A phenylalanine on an accessible β-strand marks this binding site on the Mop domain-containing protein of Basilea psittacipulmonis, here the target of a 63-residue minibinder. All structures and outcomes described are computed predictions, not laboratory measurements.

Target sequence: MIKNIHHYHDLHILAIDINGLTIYAELNSFAYQNLSVDPDKPTMVFIKAPHVSVMTDLPPFRLSAENQIKGIIKKIETGAVNTLIELLTESGHSLFSVITVGSCETLQLKTGQSVYAVFRANQVVIAQT

Starting binder sequence: SAALTVREVRRYAKEFFATLGVAPENVETVKSDAEDDDDAPATDLLFRLTNYDEGARWNVFVA

Folding the sequences together gives this model.
Amino acid sequence: MIKNIHHYHDLHILAIDINGLTIYAELNSFAYQNLSVDPDKPTMVFIKAPHVSVMTDLPPFRLSAENQIKGIIKKIETGAVNTLIELLTESGHSLFSVITVGSCETLQLKTGQSVYAVFRANQVVIAQT
Amino acid sequence: SAALTVREVRRYAKEFFATLGVAPENVETVKSDAEDDDDAPATDLLFRLTNYDEGARWNVFVA
């Protein structure tokens, strides 16, 4: 359910509640108008897994990425080039990231580890029927 | 607000991916340990686009 809509000139920031998980989506004015967003309709939220970064700790500086979601690594599936990371969020949702095998090794990611999924609101696509 | 079922979300996701040039036969719903009940309410799913060497993956949530 869409909780809030913030308007900044030609940009519209939607705060979308998914049973306790909040995801921020950014729409330009053309997308917002053309979608005719209805807060009472079911909203589908599409997020490309490679757009989701994994951080082992939040840094002491602030990030401009609007989505910063804490979770525990539930599963790591390593391929030849890429690694699929399944995060279990505090709200009980599964959120997937795809990173390189090299990045997974450099960060020393392990199942059971607490991390943050980080992505921009402009990398989120929404749809309503 | 009415919930969407897994079956409905799969159908709409195929329509969305078609706008990106992905044929519907190349859209696969990936479920690890979840019950495979198409009539259950959908909350979070993972899709795989199988027509690419590395297979693109997409999170889909229903609010």

In the starting design, the first baseline, the binder's third strand forms backbone hydrogen bonds with target Thr43, Val45, Ile47 and Ala49. Its first helix covers target Met44 and that phenylalanine, Phe46, while its second strand reaches target His93, Ser94 and Phe96. Every edit is to the binder.

After the edit Trp58 to Gln, predicted affinity for the target is far lower. The indole lies against target Phe46, Ile47 and Lys48, whereas glutamine keeps only Lys48. Binder Phe17 picks up contact with target Phe46, but apparently cannot replace the broad aromatic surface.

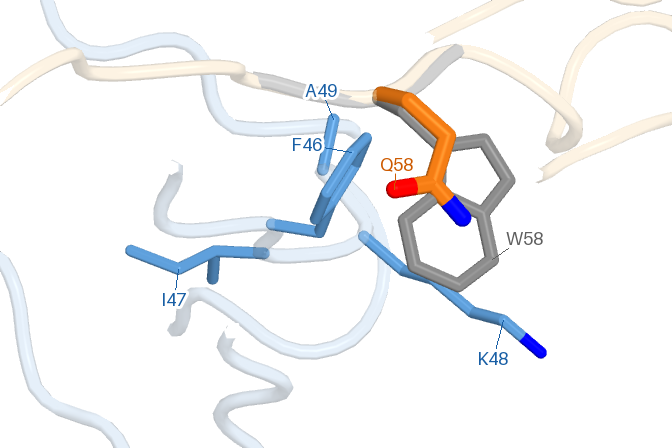
Trp58 to Gln, with the old side chain gray, the new one orange, and target Phe46, Ile47 and Lys48 blue. Each close-up shows one of several predicted models, with close polar atoms joined by dashes; only those that persist from model to model count as bonds in the text.

Val60 to Trp is worth a look, because it greatly impairs predicted binding. Valine rests on target Phe46; tryptophan also reaches Met44, but binder Phe16 loses target Val125. The larger ring may crowd the helix sharing this surface.

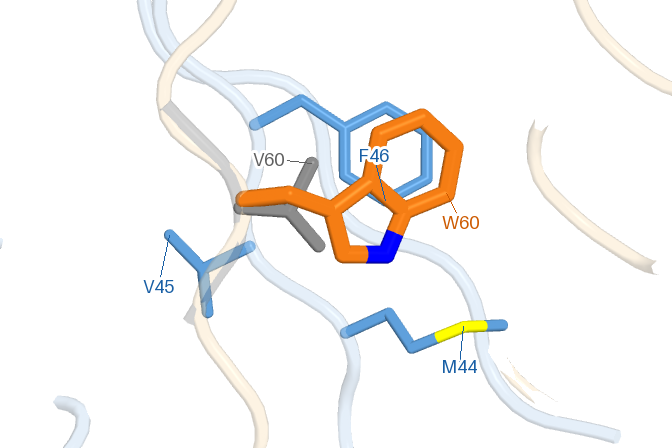
Val60 to Trp beside target Met44, Val45 and Phe46.

If Trp58 to Asp is applied, binding is expected to fall sharply. The variant cannot be placed reliably on the target, so its contacts are unknown. As with glutamine, losing the indole's cover over target Phe46 is a plausible cause.

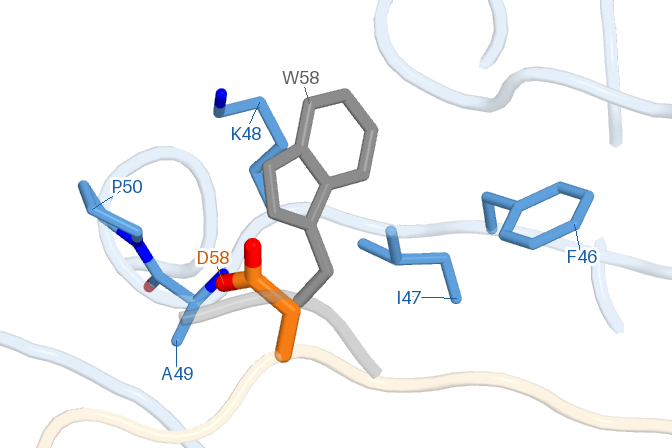
Trp58 to Asp near target Phe46, Ile47 and Lys48.

After Asp44 to Pro, modelled affinity is lower. Proline still meets target His93 but lacks aspartate's hydrogen bond to the Ser94 backbone, and binder Phe61 loses both of those residues. Proline's constrained backbone may also distort the second strand.

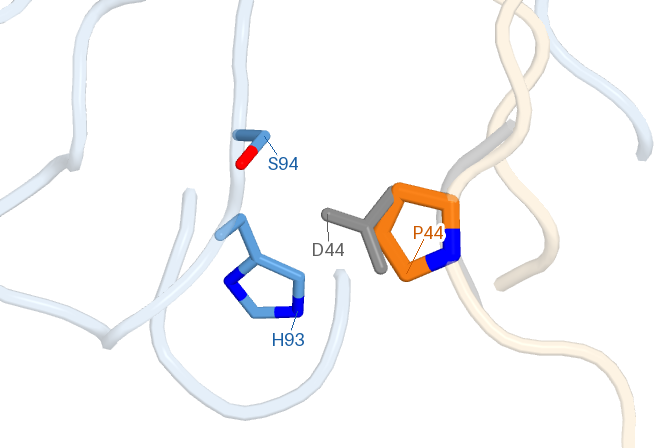
Asp44 to Pro beside target His93 and Ser94.

The pairing of Lys31 to Arg with Asn59 to Ala deserves attention, because it improves predicted binding, and it becomes the baseline. Neither residue at position 31 holds a steady target contact. Ala59 keeps the backbone pairing with target Ile47 but gives up asparagine's side-chain hydrogen bonds and packing. Binder Asp44 shifts its hydrogen bond from target Ser94 to His93. These changes, mostly losses, do not explain the gain, and neither edit can be credited alone.

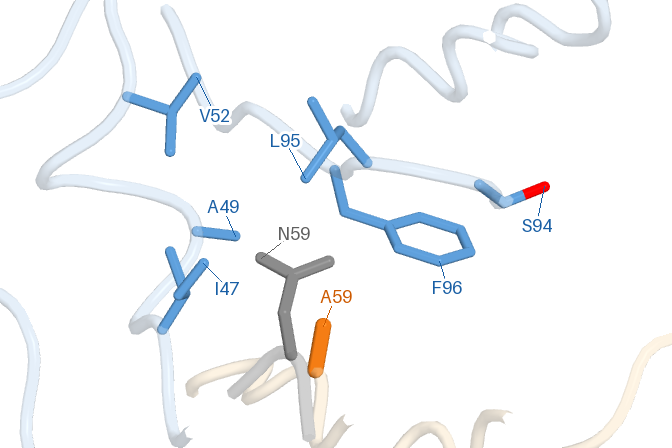
Asn59 to Ala among target Ile47, Leu95 and Phe96.

If Ala2 to Arg, Phe16 to Met and Glu54 to Leu are applied, computed binding drops steeply. Position 2 still only grazes target Pro42, and Leu54 trades target Asn82 for Gly79, Thr83 and Leu84. Met16 retains target Phe46 but loses Val125, a possible cost that cannot be separated from the other edits.

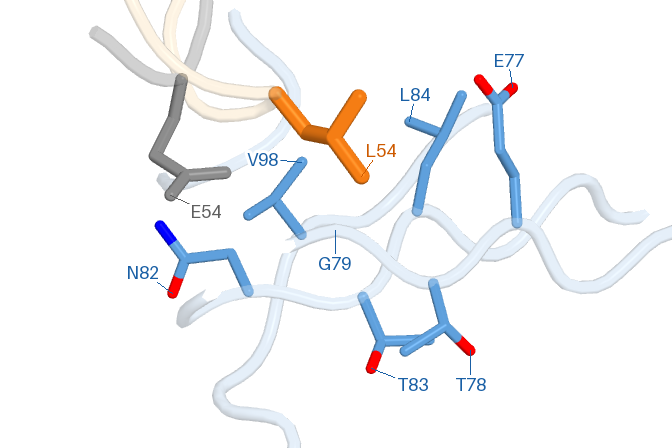
Glu54 to Leu near target Gly79, Asn82, Thr83 and Leu84.

After Ala13 to Gly, Phe16 to Ile and Phe61 to Leu, predicted affinity is much lower. Leu61 keeps target Ile18 and gains His93 but loses Ile47, Ser94 and Leu95, suggesting that it underfills a largely hydrophobic pocket. Ile16 exchanges target Val125 for Ala127, and Gly13, still at the fringe of target Phe46, may loosen the helix. Any of these could contribute.

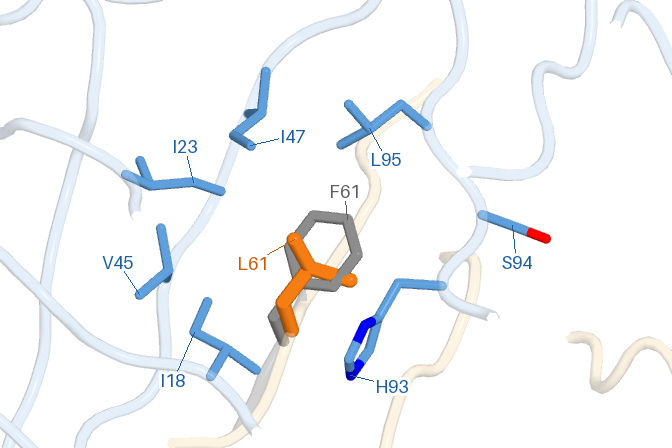
Phe61 to Leu among target Ile18, Ile47, His93 and Leu95.

The variant with Phe16 to Ser, Ala59 to Phe and Val62 to Ser merits a look, because it severely weakens modelled binding. Phe59 adds packing against target Ile47, Ala49, Val52, Leu95 and Phe96, while Ser16 loses target Val125 and position 62 stays peripheral. Either the serines cost more than the new ring supplies, or the ring itself fits poorly.

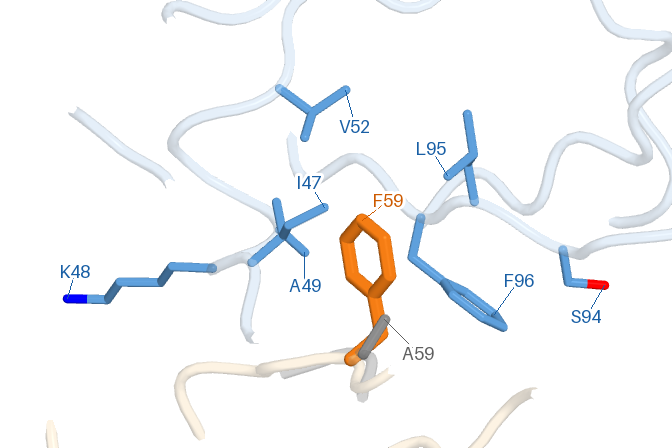
Ala59 to Phe among target Ile47, Val52, Leu95 and Phe96.

If Arg31 to Phe is applied alone, binding is predicted to go down. Neither side chain engages the target steadily, and contacts elsewhere even grow, including the restored bond from binder Asp44 to target Ser94. The contacts leave this loss unexplained.

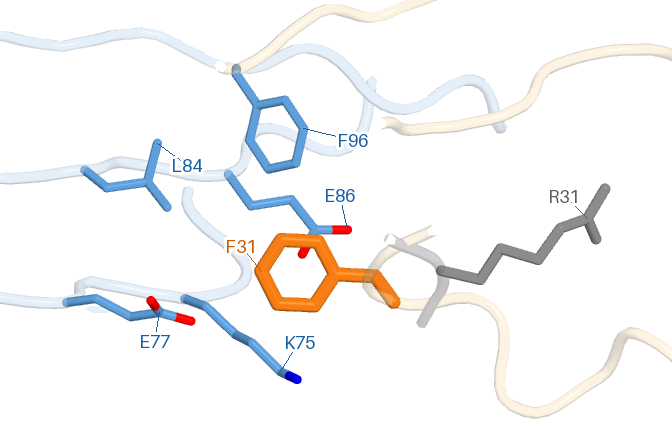
Arg31 to Phe with target Glu77, Leu84, Glu86 and Phe96.

After Ala13 to Arg, expected affinity is far lower. Alanine just brushes target Phe46, and with arginine no dependable bound arrangement emerges. There is probably too little room here for a long, charged side chain.

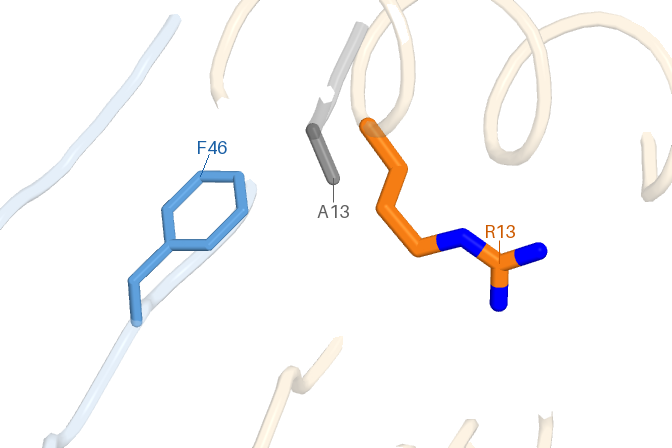
Ala13 to Arg beside target Phe46.

Combining Phe16 to Tyr, Leu46 to Met and Ala59 to Trp is instructive, because it greatly impairs predicted binding. Tyr16 and Met46 keep their predecessors' target partners. Trp59, however, loses the backbone hydrogen bond to target Ile47 and only skims the surface. Its bulk may disrupt the strand pairing, though this variant does not isolate it.

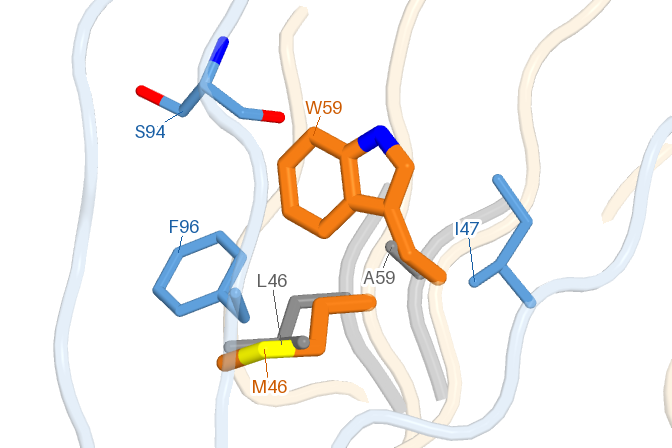
Ala59 to Trp and Leu46 to Met near target Ile47, Ser94 and Phe96.

If Tyr12 to His, Arg57 to Gln and Val62 to His are applied, modelled binding falls a long way. His12 still meets target Met44 and Thr129, and Gln57 preserves the contacts with target Ala49 and Leu84. His62 now leans on target Pro42 and Met44, while binder Leu4 loses Pro42. Such modest rearrangements do not readily account for so large a loss.

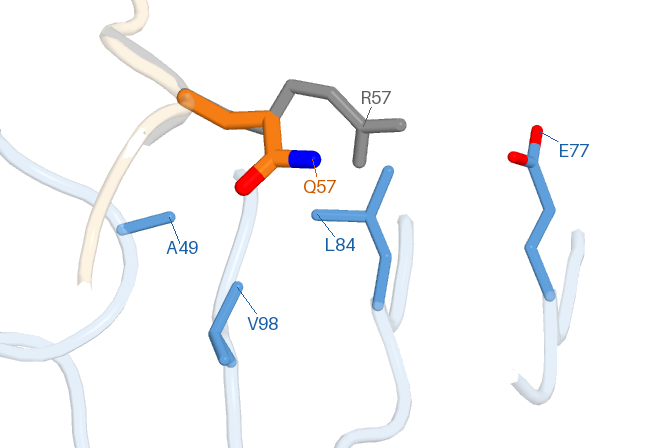
Arg57 to Gln near target Ala49, Glu77 and Leu84.

After Arg31 to Phe, Leu45 to Ile and Ala59 to Asn, predicted affinity is higher, and all three edits enter the baseline. Phe31 now lies against target Ser94 and Phe96, and the restored Asn59 hydrogen-bonds to the backbones of target Ile47 and Phe96. Ile45 makes no lasting target contact, but its neighbor Leu46 gains target Leu84. Since Phe31 alone is unfavorable, its value appears to depend on the surrounding residues.

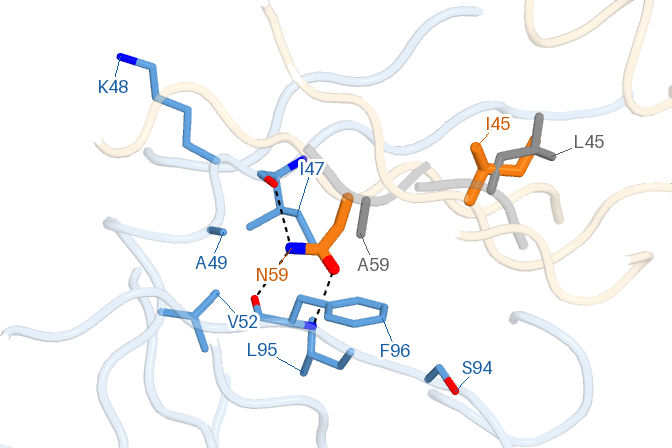
Ala59 to Asn and Leu45 to Ile with target Ile47, Ser94 and Phe96.

Ala2 to Tyr is worth examining, because it improves computed binding, and it joins the baseline. Alanine only grazes target Asp40 and Pro42, whereas tyrosine settles against Pro42, and binder Val60 gains target Met44. Aromatic faces pair well with proline rings, which may explain the benefit.

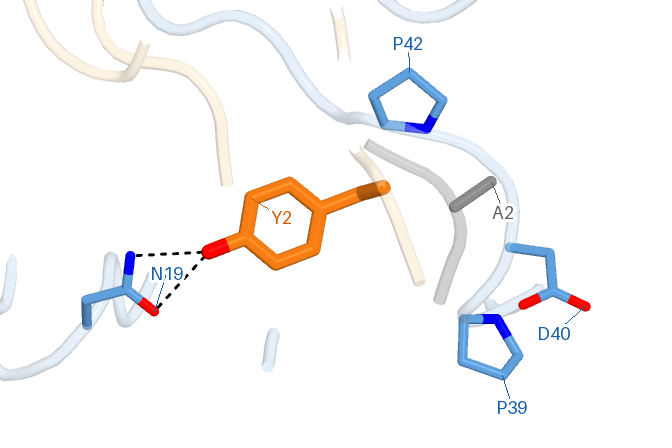
Ala2 to Tyr beside target Asp40 and Pro42.

If Phe31 to Tyr and Asn59 to Pro are applied, binding is expected to go down sharply. Tyr31 loses target Ser94 and Phe96. Pro59 retains a backbone hydrogen bond to target Ile47 and some packing, but has no side-chain amide to bond with the target backbone. Both edits thin the interface around target Phe96, and either may be responsible.

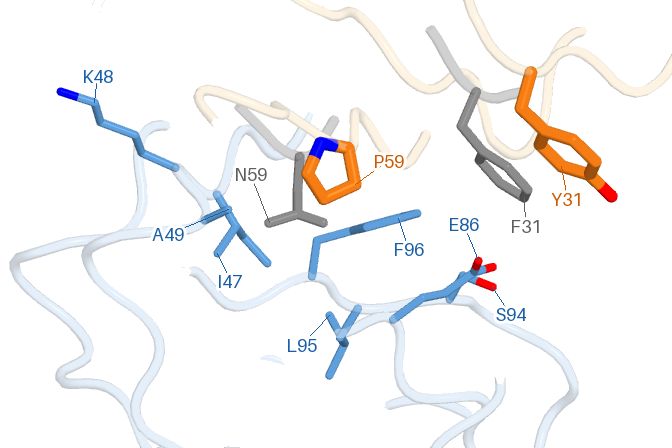
Asn59 to Pro and Phe31 to Tyr near target Ile47, Ser94 and Phe96.

After Tyr2 to Ala and Asn51 to Gly, predicted affinity is about the same, and the baseline stands. Alanine this time sits against target Asp40 and Pro42, while position 51 has no steady target partner in either form. Tyrosine thus seems dispensable here, although the glycine could be offsetting its loss.

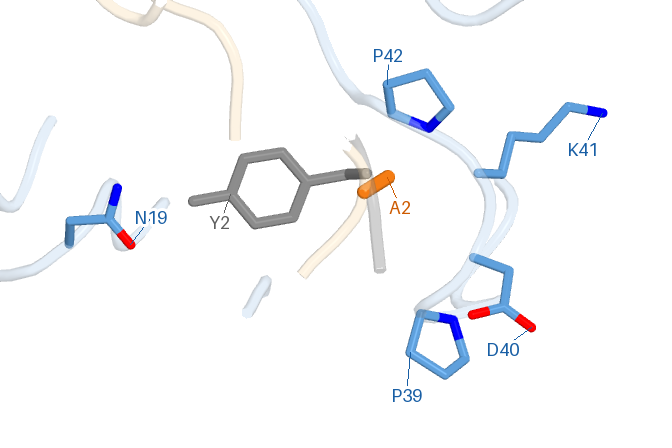
Tyr2 to Ala beside target Asp40, Lys41 and Pro42.

The best design overall differs from the start by Ala2 to Tyr, Lys31 to Phe and Leu45 to Ile. It is predicted to bind far better, and its interface is modelled with confidence.

Final binder sequence: SYALTVREVRRYAKEFFATLGVAPENVETVFSDAEDDDDAPATDILFRLTNYDEGARWNVFVA

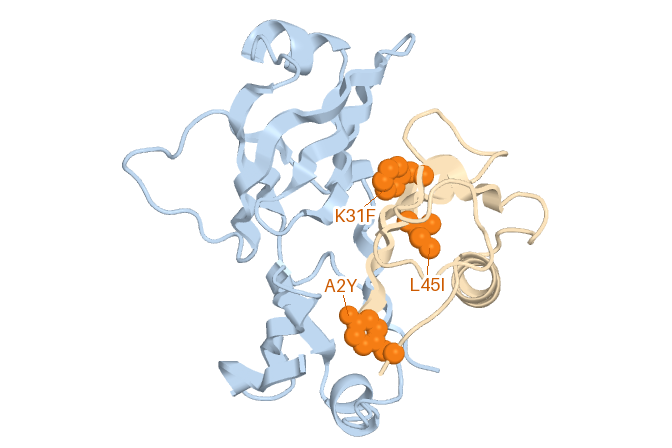
The final complex, with the target pale blue, the binder pale orange and side chains that differ from the start as orange spheres.

The predictions favor a binder whose strand, from Arg57 to Ala63, pairs with the target backbone between Thr43 and Ala49. Around target Phe46 they favor a large aromatic at binder position 58 and compact nonpolar residues at 13 and 60, each supported by single edits. Phenylalanines at binder positions 16 and 61 also appear preferred, the former spanning target Phe46 and Val125, the latter filling the pocket lined by target Ile18, Ile47 and Leu95, though that evidence comes from combined edits.

Near target Ser94 and Phe96, the favored arrangement combines hydrogen bonds from binder Asp44 and Asn59 with nonpolar packing by Phe31 and Leu46, in the presence of Ile45. Alanine is also workable at 59, and tyrosine at 2 offers a possibly replaceable gain against target Pro42. The predictions disfavor small polar replacements for Trp58, bulk at 13 or 60, and proline at 44. Variants carrying an aromatic residue or proline at 59 also fare poorly, even when they add contacts.